Side-chain swaps in a nanobody against a DUF4160 protein

The target is a DUF4160 domain-containing protein from Alphaproteobacteria.

Target sequence: MPTVLTIRNIRVAIYTNDHPPPHVHALKGNQAEARFKLNCPEGPVELWDHEGFRLSELNEISAAITDHLGDICRKWREIHG

Starting nanobody, numbered sequentially rather than by an antibody scheme: QVQLQESGGGLVQAGGSLRLSCTVSGRAGNFVVSGWFRQAAGKGREFVAAMNWYRGTTYHTDSVKGRFTISKDSAKNTMYLQMNSLKPEDTAVYYCAHSLFAEISTDESRYLNWGQGTQVTVSS

Backbone model:
Amino acid sequence: MPTVLTIRNIRVAIYTNDHPPPHVHALKGNQAEARFKLNCPEGPVELWDHEGFRLSELNEISAAITDHLGDICRKWREIHG
Amino acid sequence: QVQLQESGGGLVQAGGSLRLSCTVSGRAGNFVVSGWFRQAAGKGREFVAAMNWYRGTTYHTDSVKGRFTISKDSAKNTMYLQMNSLKPEDTAVYYCAHSLFAEISTDESRYLNWGQGTQVTVSS
């Protein structure tokens, strides 16, 4: 699973065994998981679902994905094609 | 941190108009859906209207359709609620809220950040 961002103890990754539409997983160990739809190439980054994250964490993750959206969308295409 | 600030409330006669504003400040987050809720004295908070910032879709609860219009100014990170033909029944504290979910929902639990509220009072 390629990691595309790390925010302290939160890892954002593209799952290689996943399907369209383009999306990423945010993981806080085994305590929390969220899926964010990318809407490549221009966004917006949308929260699909989550378990275990605080609101402030979700806002921060969304902003970080948005800041790197171009690179993340390119990596999604490279992996899933 | 994302912070929401409502303004534009006040006292108005029935049949009058008000325009509410909701300005987002702090670390720029991703605003997918923003909406307005209201709470009359002694009652629960109820959905009024919402919009998706990117798709341009809007939804208004039946009691305000044709009278209230939600809109935005993306350059100012500001959402508006234009309230026309106001009725005493519209008297409430109005709250703005935002969501990272794309789906517009009338369920307040889907809204992750909330403003402090602005009072609207409509006299007969």

Every structure and binding outcome here is a computed prediction, with no affinity measurement behind it.

The binder's His98, in CDR3, only grazes target Asn59. What is the binding outcome of p.His98Asn?

Prediction: An improvement, and this variant becomes the parent, the design on which further swaps are made. Asn98 has no steady target contact, but binder Gly29 gains a backbone hydrogen bond to target Ser62, and binder Asn30 settles against target Asn59. The smaller side chain may let CDR1 sit closer.

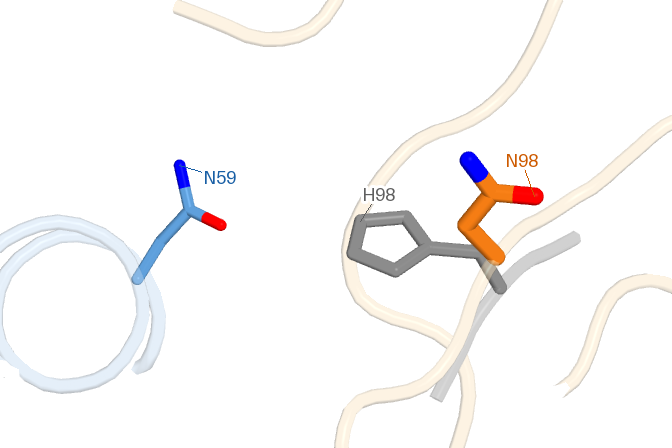
The p.His98Asn swap near target Asn59, with the old side chain gray, the new one orange and the target blue. The close-ups each come from a single predicted structure, whose polar contacts are dashed; the discussion ignores those that don't recur across predictions.

Binder Asn113, in CDR3, also brushes target Asn59. Is binding tighter or looser after p.Asn113Phe?

Prediction: Looser, so the parent stays. The ring rests on target Asn59, binder Asn30 hydrogen-bonds to that residue, and binder Val32 reaches target Pro44. These gains apparently do not offset the loss of the binder's Gly29 bond to target Ser62.

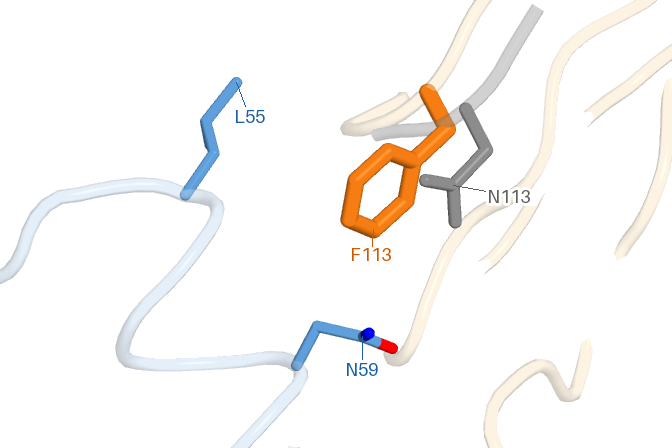
The p.Asn113Phe swap with target Leu55 and Asn59.

Binder Tyr54, in CDR2, lies against target Pro44. Does p.Tyr54Leu make the nanobody a weaker binder?

Prediction: Yes, far weaker, with no reliable binding pose. Aromatic rings stack well on proline, and leucine probably cannot replace that flat face.

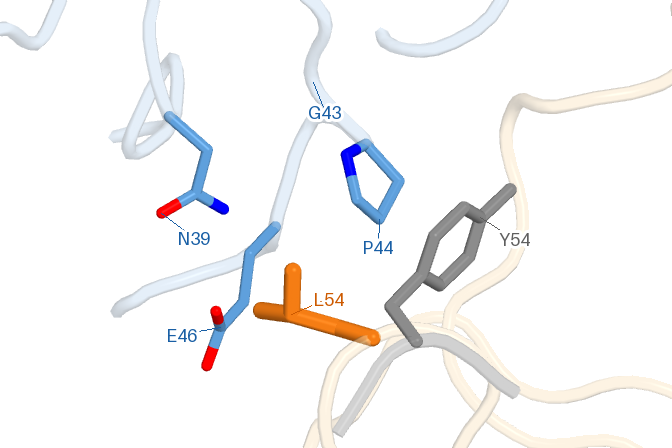
The p.Tyr54Leu swap with target Asn39, Gly43, Pro44 and Glu46.

Binder Arg27 touches target Ala63 and forms a salt bridge with target Asp67. Binder Tyr54 covers target Pro44, while binder Arg55 pairs with target Glu46 near the like-charged target Lys37. In which direction does p.Arg27Lys + p.Tyr54Asn + p.Arg55Leu push binding?

Prediction: Steeply downward. The binder cannot be placed with confidence. Losing the ring or the Arg55 charge could be responsible, but the swaps are not separated.

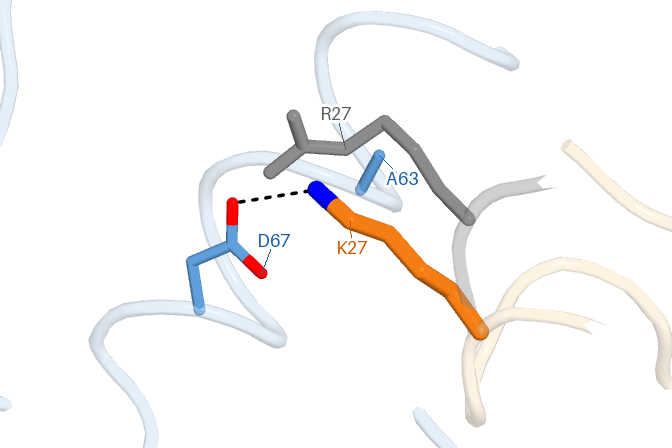
The p.Arg27Lys swap with target Ala63 and Asp67.

Binder Ala102, in CDR3, sits against target Glu46. Does p.Ala102Ile affect binding?

Prediction: It seems to, as binding weakens greatly and no convincing complex emerges. There is probably too little room beside this target strand for a branched side chain.

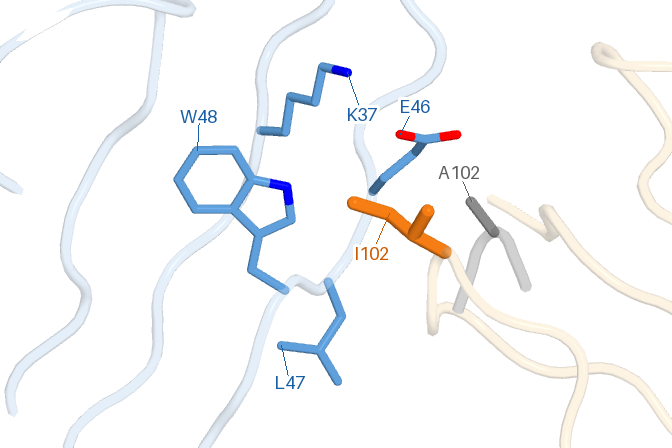
The p.Ala102Ile swap with target Lys37, Glu46, Leu47 and Trp48.

Binder Arg27 contacts target Ala63 and Asp67, while binder Asn30 and Tyr54 meet target Asn59 and Pro44, respectively. Does p.Arg27Lys + p.Asn30Ile + p.Tyr54Phe improve binding, or is it a liability?

Prediction: It is a serious liability, leaving the pose uncertain. Replacing the polar Asn30 is the largest chemical change, though any of the three swaps may contribute.

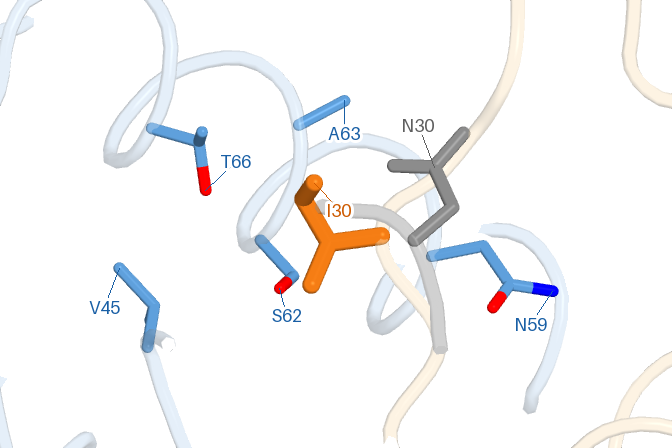
The p.Asn30Ile swap with target Val45, Asn59, Ser62, Ala63 and Thr66.

Binder Tyr54, Phe101 and Leu112 rest on target Pro44, Leu47 and Leu55, respectively. What is the outcome of p.Tyr54Met + p.Phe101Trp + p.Leu112Val?

Prediction: A large reduction in binding, without a dependable pose. All three replacements are hydrophobic, which suggests that shape matters at one or more of these sites.

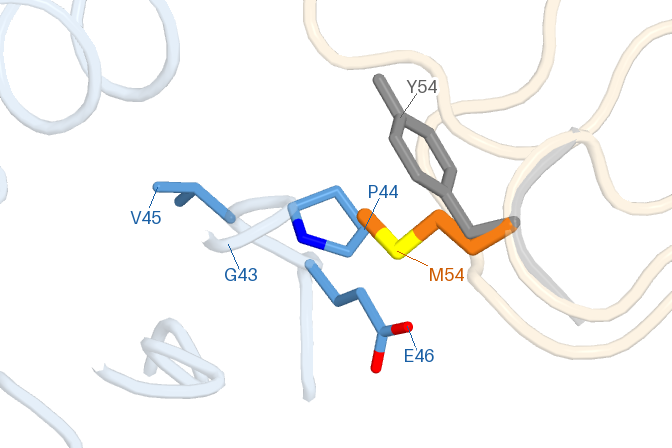
The p.Tyr54Met swap, overlaid on the parent's pose, with target Gly43, Pro44, Val45 and Glu46.

The parent's Tyr54 still leans on target Pro44. Is binding tighter or looser after p.Tyr54Ala?

Prediction: Much looser, and no pose is trustworthy. A methyl group presumably cannot cover the proline as the ring does.

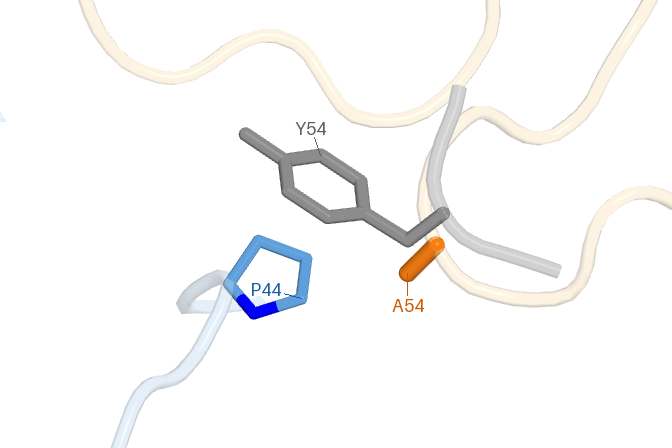
The p.Tyr54Ala swap with target Pro44.

Binder Val32, in CDR1, touches target Glu46. Does p.Val32Ile make for a weaker binder?

Prediction: Yes, weaker. Ile32 reaches both Pro44 and Glu46 on the target, but binder Asn30 loses contact with target Asn59. The added bulk may nudge CDR1 out of position.

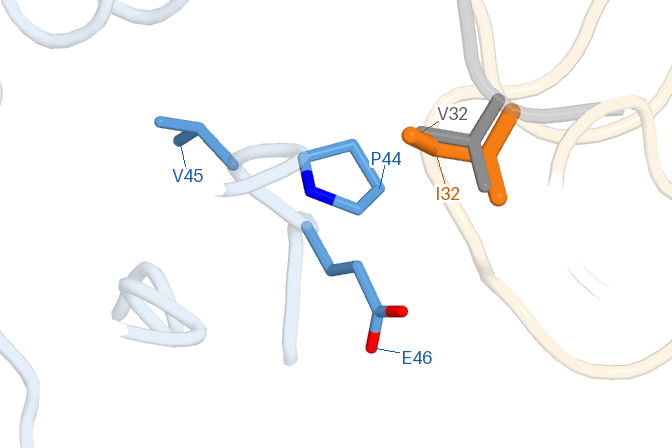
The p.Val32Ile swap with target Pro44, Val45 and Glu46.

Binder Ala102 lies against target Glu46. In which direction does p.Ala102Gly push binding?

Prediction: Upward, and this variant becomes the parent. Gly102 only skims target Glu46 and Leu47, while binder Val32 gains target Pro44 and binder Arg55 is no longer near target Lys37. Removing the methyl may let the loops settle and ease charge repulsion.

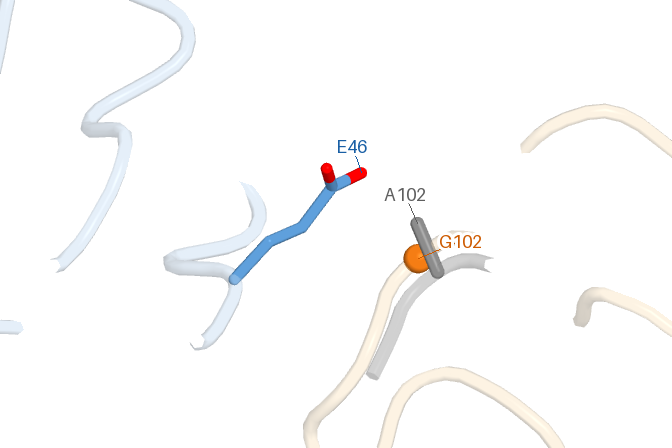
The p.Ala102Gly swap with target Glu46.

Binder Val32 now touches target Pro44 and Glu46. Does p.Val32Gln affect binding?

Prediction: It appears to weaken binding sharply, leaving no credible pose. Glutamine is longer and polar, and together with the isoleucine result this suggests a snug site suited to valine.

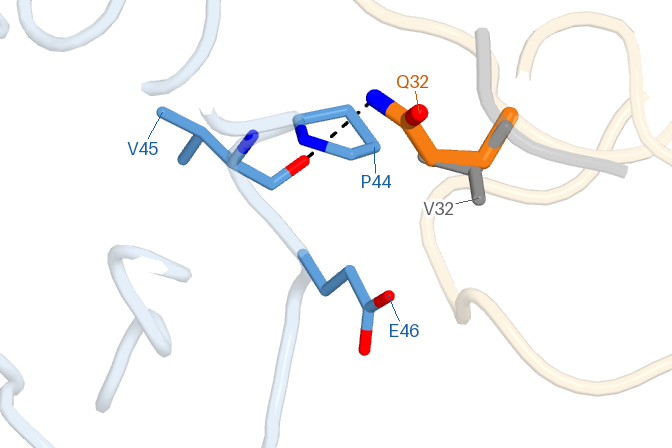
The p.Val32Gln swap with target Pro44, Val45 and Glu46.

Binder Gly29 makes a backbone hydrogen bond to target Ser62, binder Val33 has no lasting target contact, and binder Phe101 covers target Leu47. Does p.Gly29Ala + p.Val33Ile + p.Phe101Tyr improve binding, or is it a liability?

Prediction: It improves binding, and all three swaps enter the parent. Ala29 and Ile33 make no steady target contact, Tyr101 keeps target Leu47, and binder Asn30 now nestles against target Ser62 and hydrogen-bonds to it. That shift may explain the gain, but no single swap can be credited.

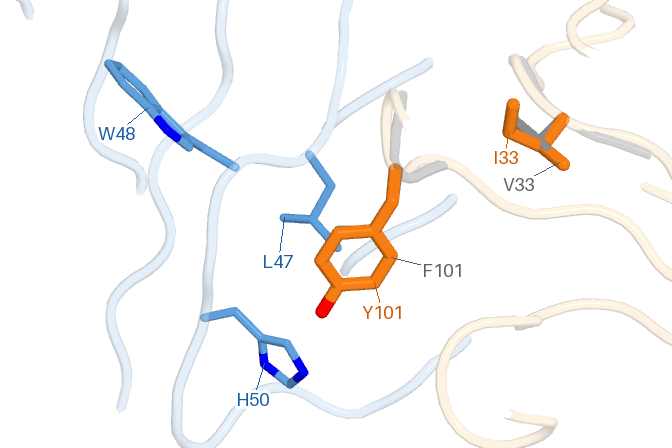
The p.Val33Ile + p.Phe101Tyr swaps with target Leu47, Trp48 and His50.

Binder Asn30 hydrogen-bonds to Ser62 and Thr66 on the target helix. What is the binding outcome of p.Asn30Asp?

Prediction: A large reduction, with the binder's placement unresolved. Aspartate has a similar shape but adds a negative charge and lacks the amide's hydrogen-bond donor, which these target hydroxyls may need.

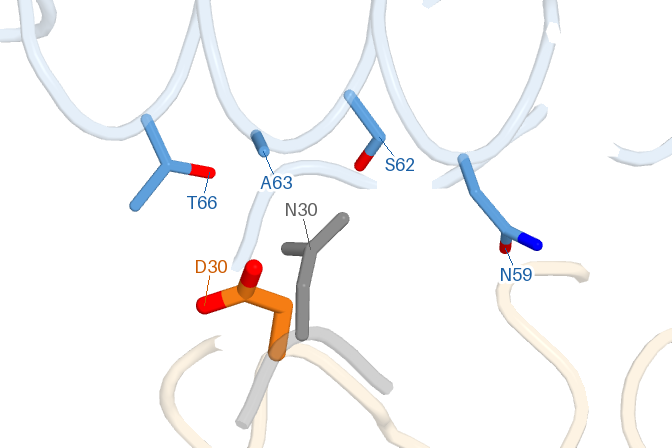
The p.Asn30Asp swap, overlaid on the parent's pose, with target Asn59, Ser62, Ala63 and Thr66.

Binder Gly102 lightly brushes target Glu46 and Leu47. Is binding tighter or looser after p.Gly102Glu?

Prediction: Far looser. Glu102 forms a salt bridge with target Lys37 but presses on the like-charged target Glu46. Binder Asn30 also loses its packing against target Ser62 and its bond to target Thr66. Crowding and repulsion likely outweigh the new bridge.

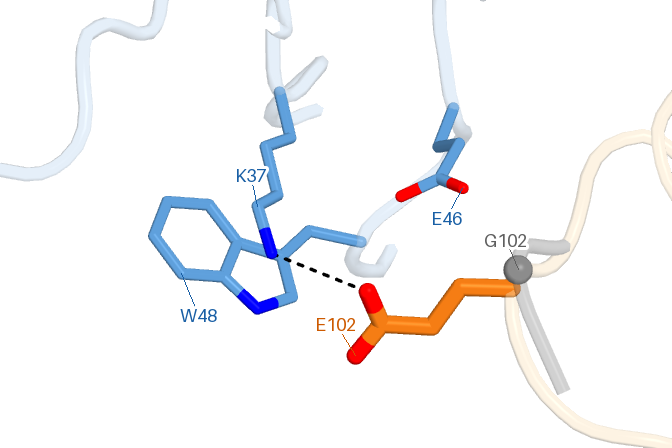
The p.Gly102Glu swap with target Lys37, Glu46 and Trp48.

Binder Leu100 shares a backbone hydrogen bond with target Leu47 and fits against target Leu47, Leu58 and Ser62. Binder Arg55 now only grazes target Glu46, and binder Tyr101 rests on target Leu47. In which direction does p.Arg55Ile + p.Leu100Gly + p.Tyr101Phe push binding?

Prediction: Strongly downward, with no reliable complex. Losing the leucine side chain is a plausible cause, although this variant does not isolate it.

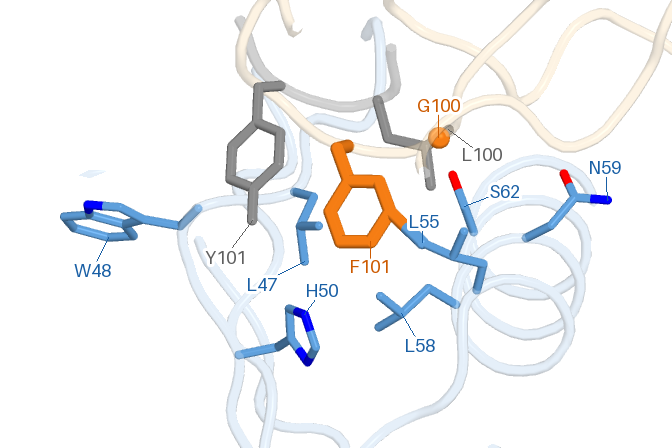
The p.Leu100Gly + p.Tyr101Phe swaps with target Leu47, Trp48, His50, Leu55, Leu58, Asn59 and Ser62.

The parent's Gly102 makes only faint contact with target Glu46 and Leu47. Does p.Gly102Thr affect binding?

Prediction: It seems to, with binding much weaker and the pose in doubt. As with isoleucine and glutamate, size is the likely problem.

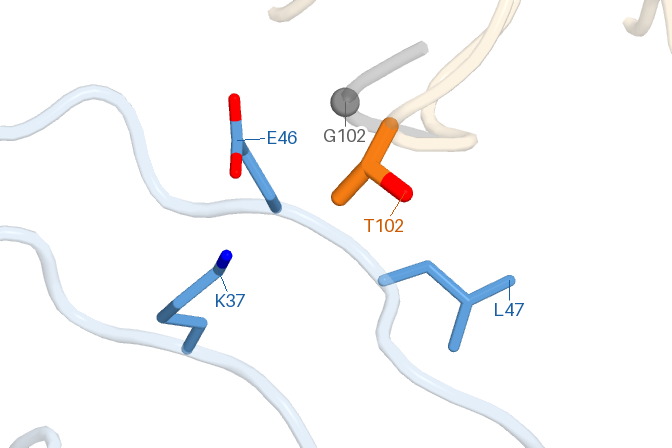
The p.Gly102Thr swap with target Lys37, Glu46 and Leu47.

Binder Asn113 now hydrogen-bonds to target Asn59. Does p.Asn113Gln make the nanobody a weaker binder?

Prediction: Yes, weaker. Gln113 keeps that bond and reaches target Leu55, but binder Asn30 trades its hydrogen bonds to target Ser62 and Thr66 for contact with target Ala63. The longer side chain may shift the binder along the helix.

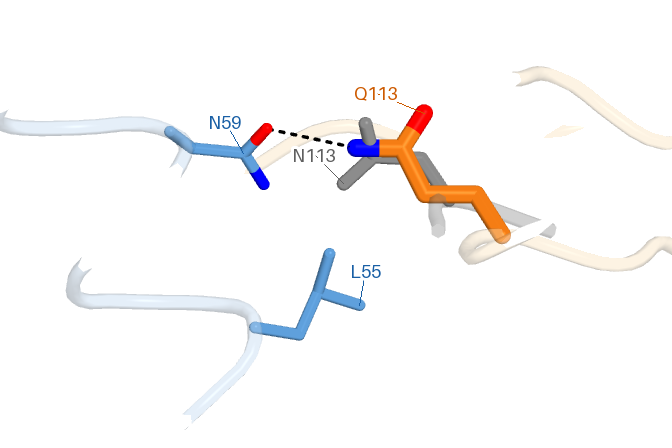
The p.Asn113Gln swap with target Leu55 and Asn59.

Binder Leu100 sits among target Leu47, Leu58 and Ser62. Does p.Leu100Tyr improve binding, or is it a liability?

Prediction: It is a major liability. Tyr100 keeps the backbone bond to target Leu47, still touches target Ser62 and hydrogen-bonds to target Asn59, but no longer packs against either leucine. Binder Asn30 also loses its bond to target Thr66. The ring probably cannot fit the hydrophobic recess.

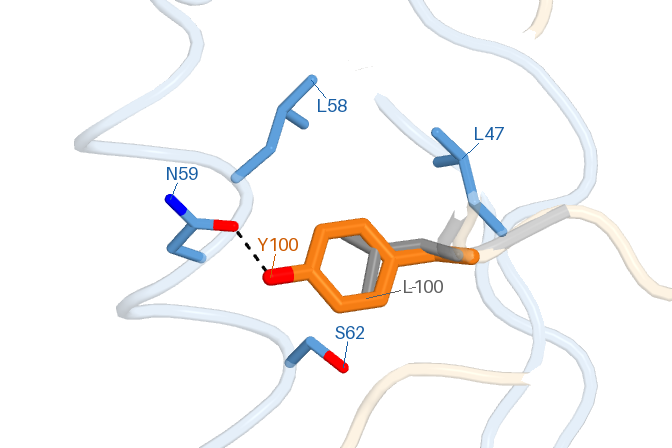
The p.Leu100Tyr swap with target Leu47, Leu58, Asn59 and Ser62.

Binder Tyr101 lies over target Leu47. What is the binding outcome of p.Tyr101Arg?

Prediction: A large reduction, and no convincing pose remains. A flexible, charged side chain is probably a poor substitute for a ring on this nonpolar surface.

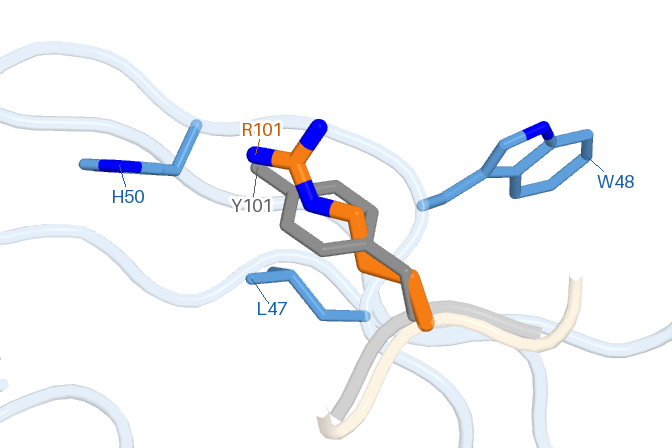
The p.Tyr101Arg swap, overlaid on the parent's pose, with target Leu47, Trp48 and His50.

The best design carries p.Gly29Ala + p.Val33Ile + p.His98Asn + p.Phe101Tyr + p.Ala102Gly. It has a confidently modelled interface and is predicted to bind far better than the starting nanobody.

Final sequence: QVQLQESGGGLVQAGGSLRLSCTVSGRAANFVISGWFRQAAGKGREFVAAMNWYRGTTYHTDSVKGRFTISKDSAKNTMYLQMNSLKPEDTAVYYCANSLYGEISTDESRYLNWGQGTQVTVSS

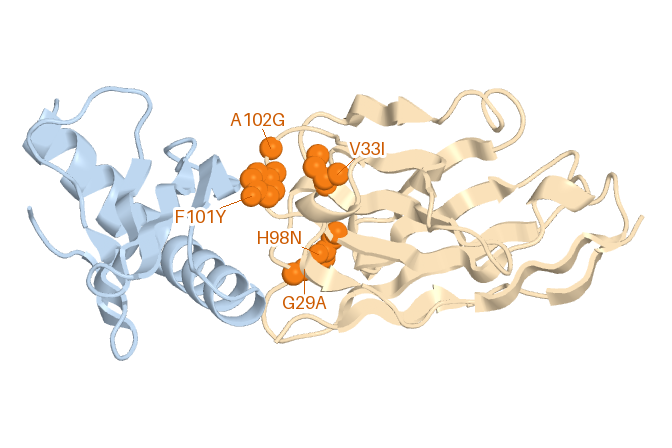
The final complex, with the target pale blue, the binder pale orange and side chains that differ from the start as orange spheres.

Against this target, the predictions favor closely fitted nonpolar contacts. Binder Leu100 pairs its backbone with target Leu47 and fills the space by target Leu47, Leu58 and Ser62. Around it, the favored binder has an aromatic ring at 101 on target Leu47, Tyr54 on target Pro44, a compact Val32 against target Pro44 and Glu46, and Leu112, never varied alone, on target Leu55.

Along the target helix they favor short, neutral amides: binder Asn30 for target Ser62 and Thr66, and binder Asn113 for target Asn59. Asparagine at binder position 98 and glycine at 102 seem to help by leaving room. In the binder, the predictions argue against bulk at 102, charge at 30 or 101, losing the ring at 54, and larger residues at 32, 100 or 113, where a new contact can cost an existing one.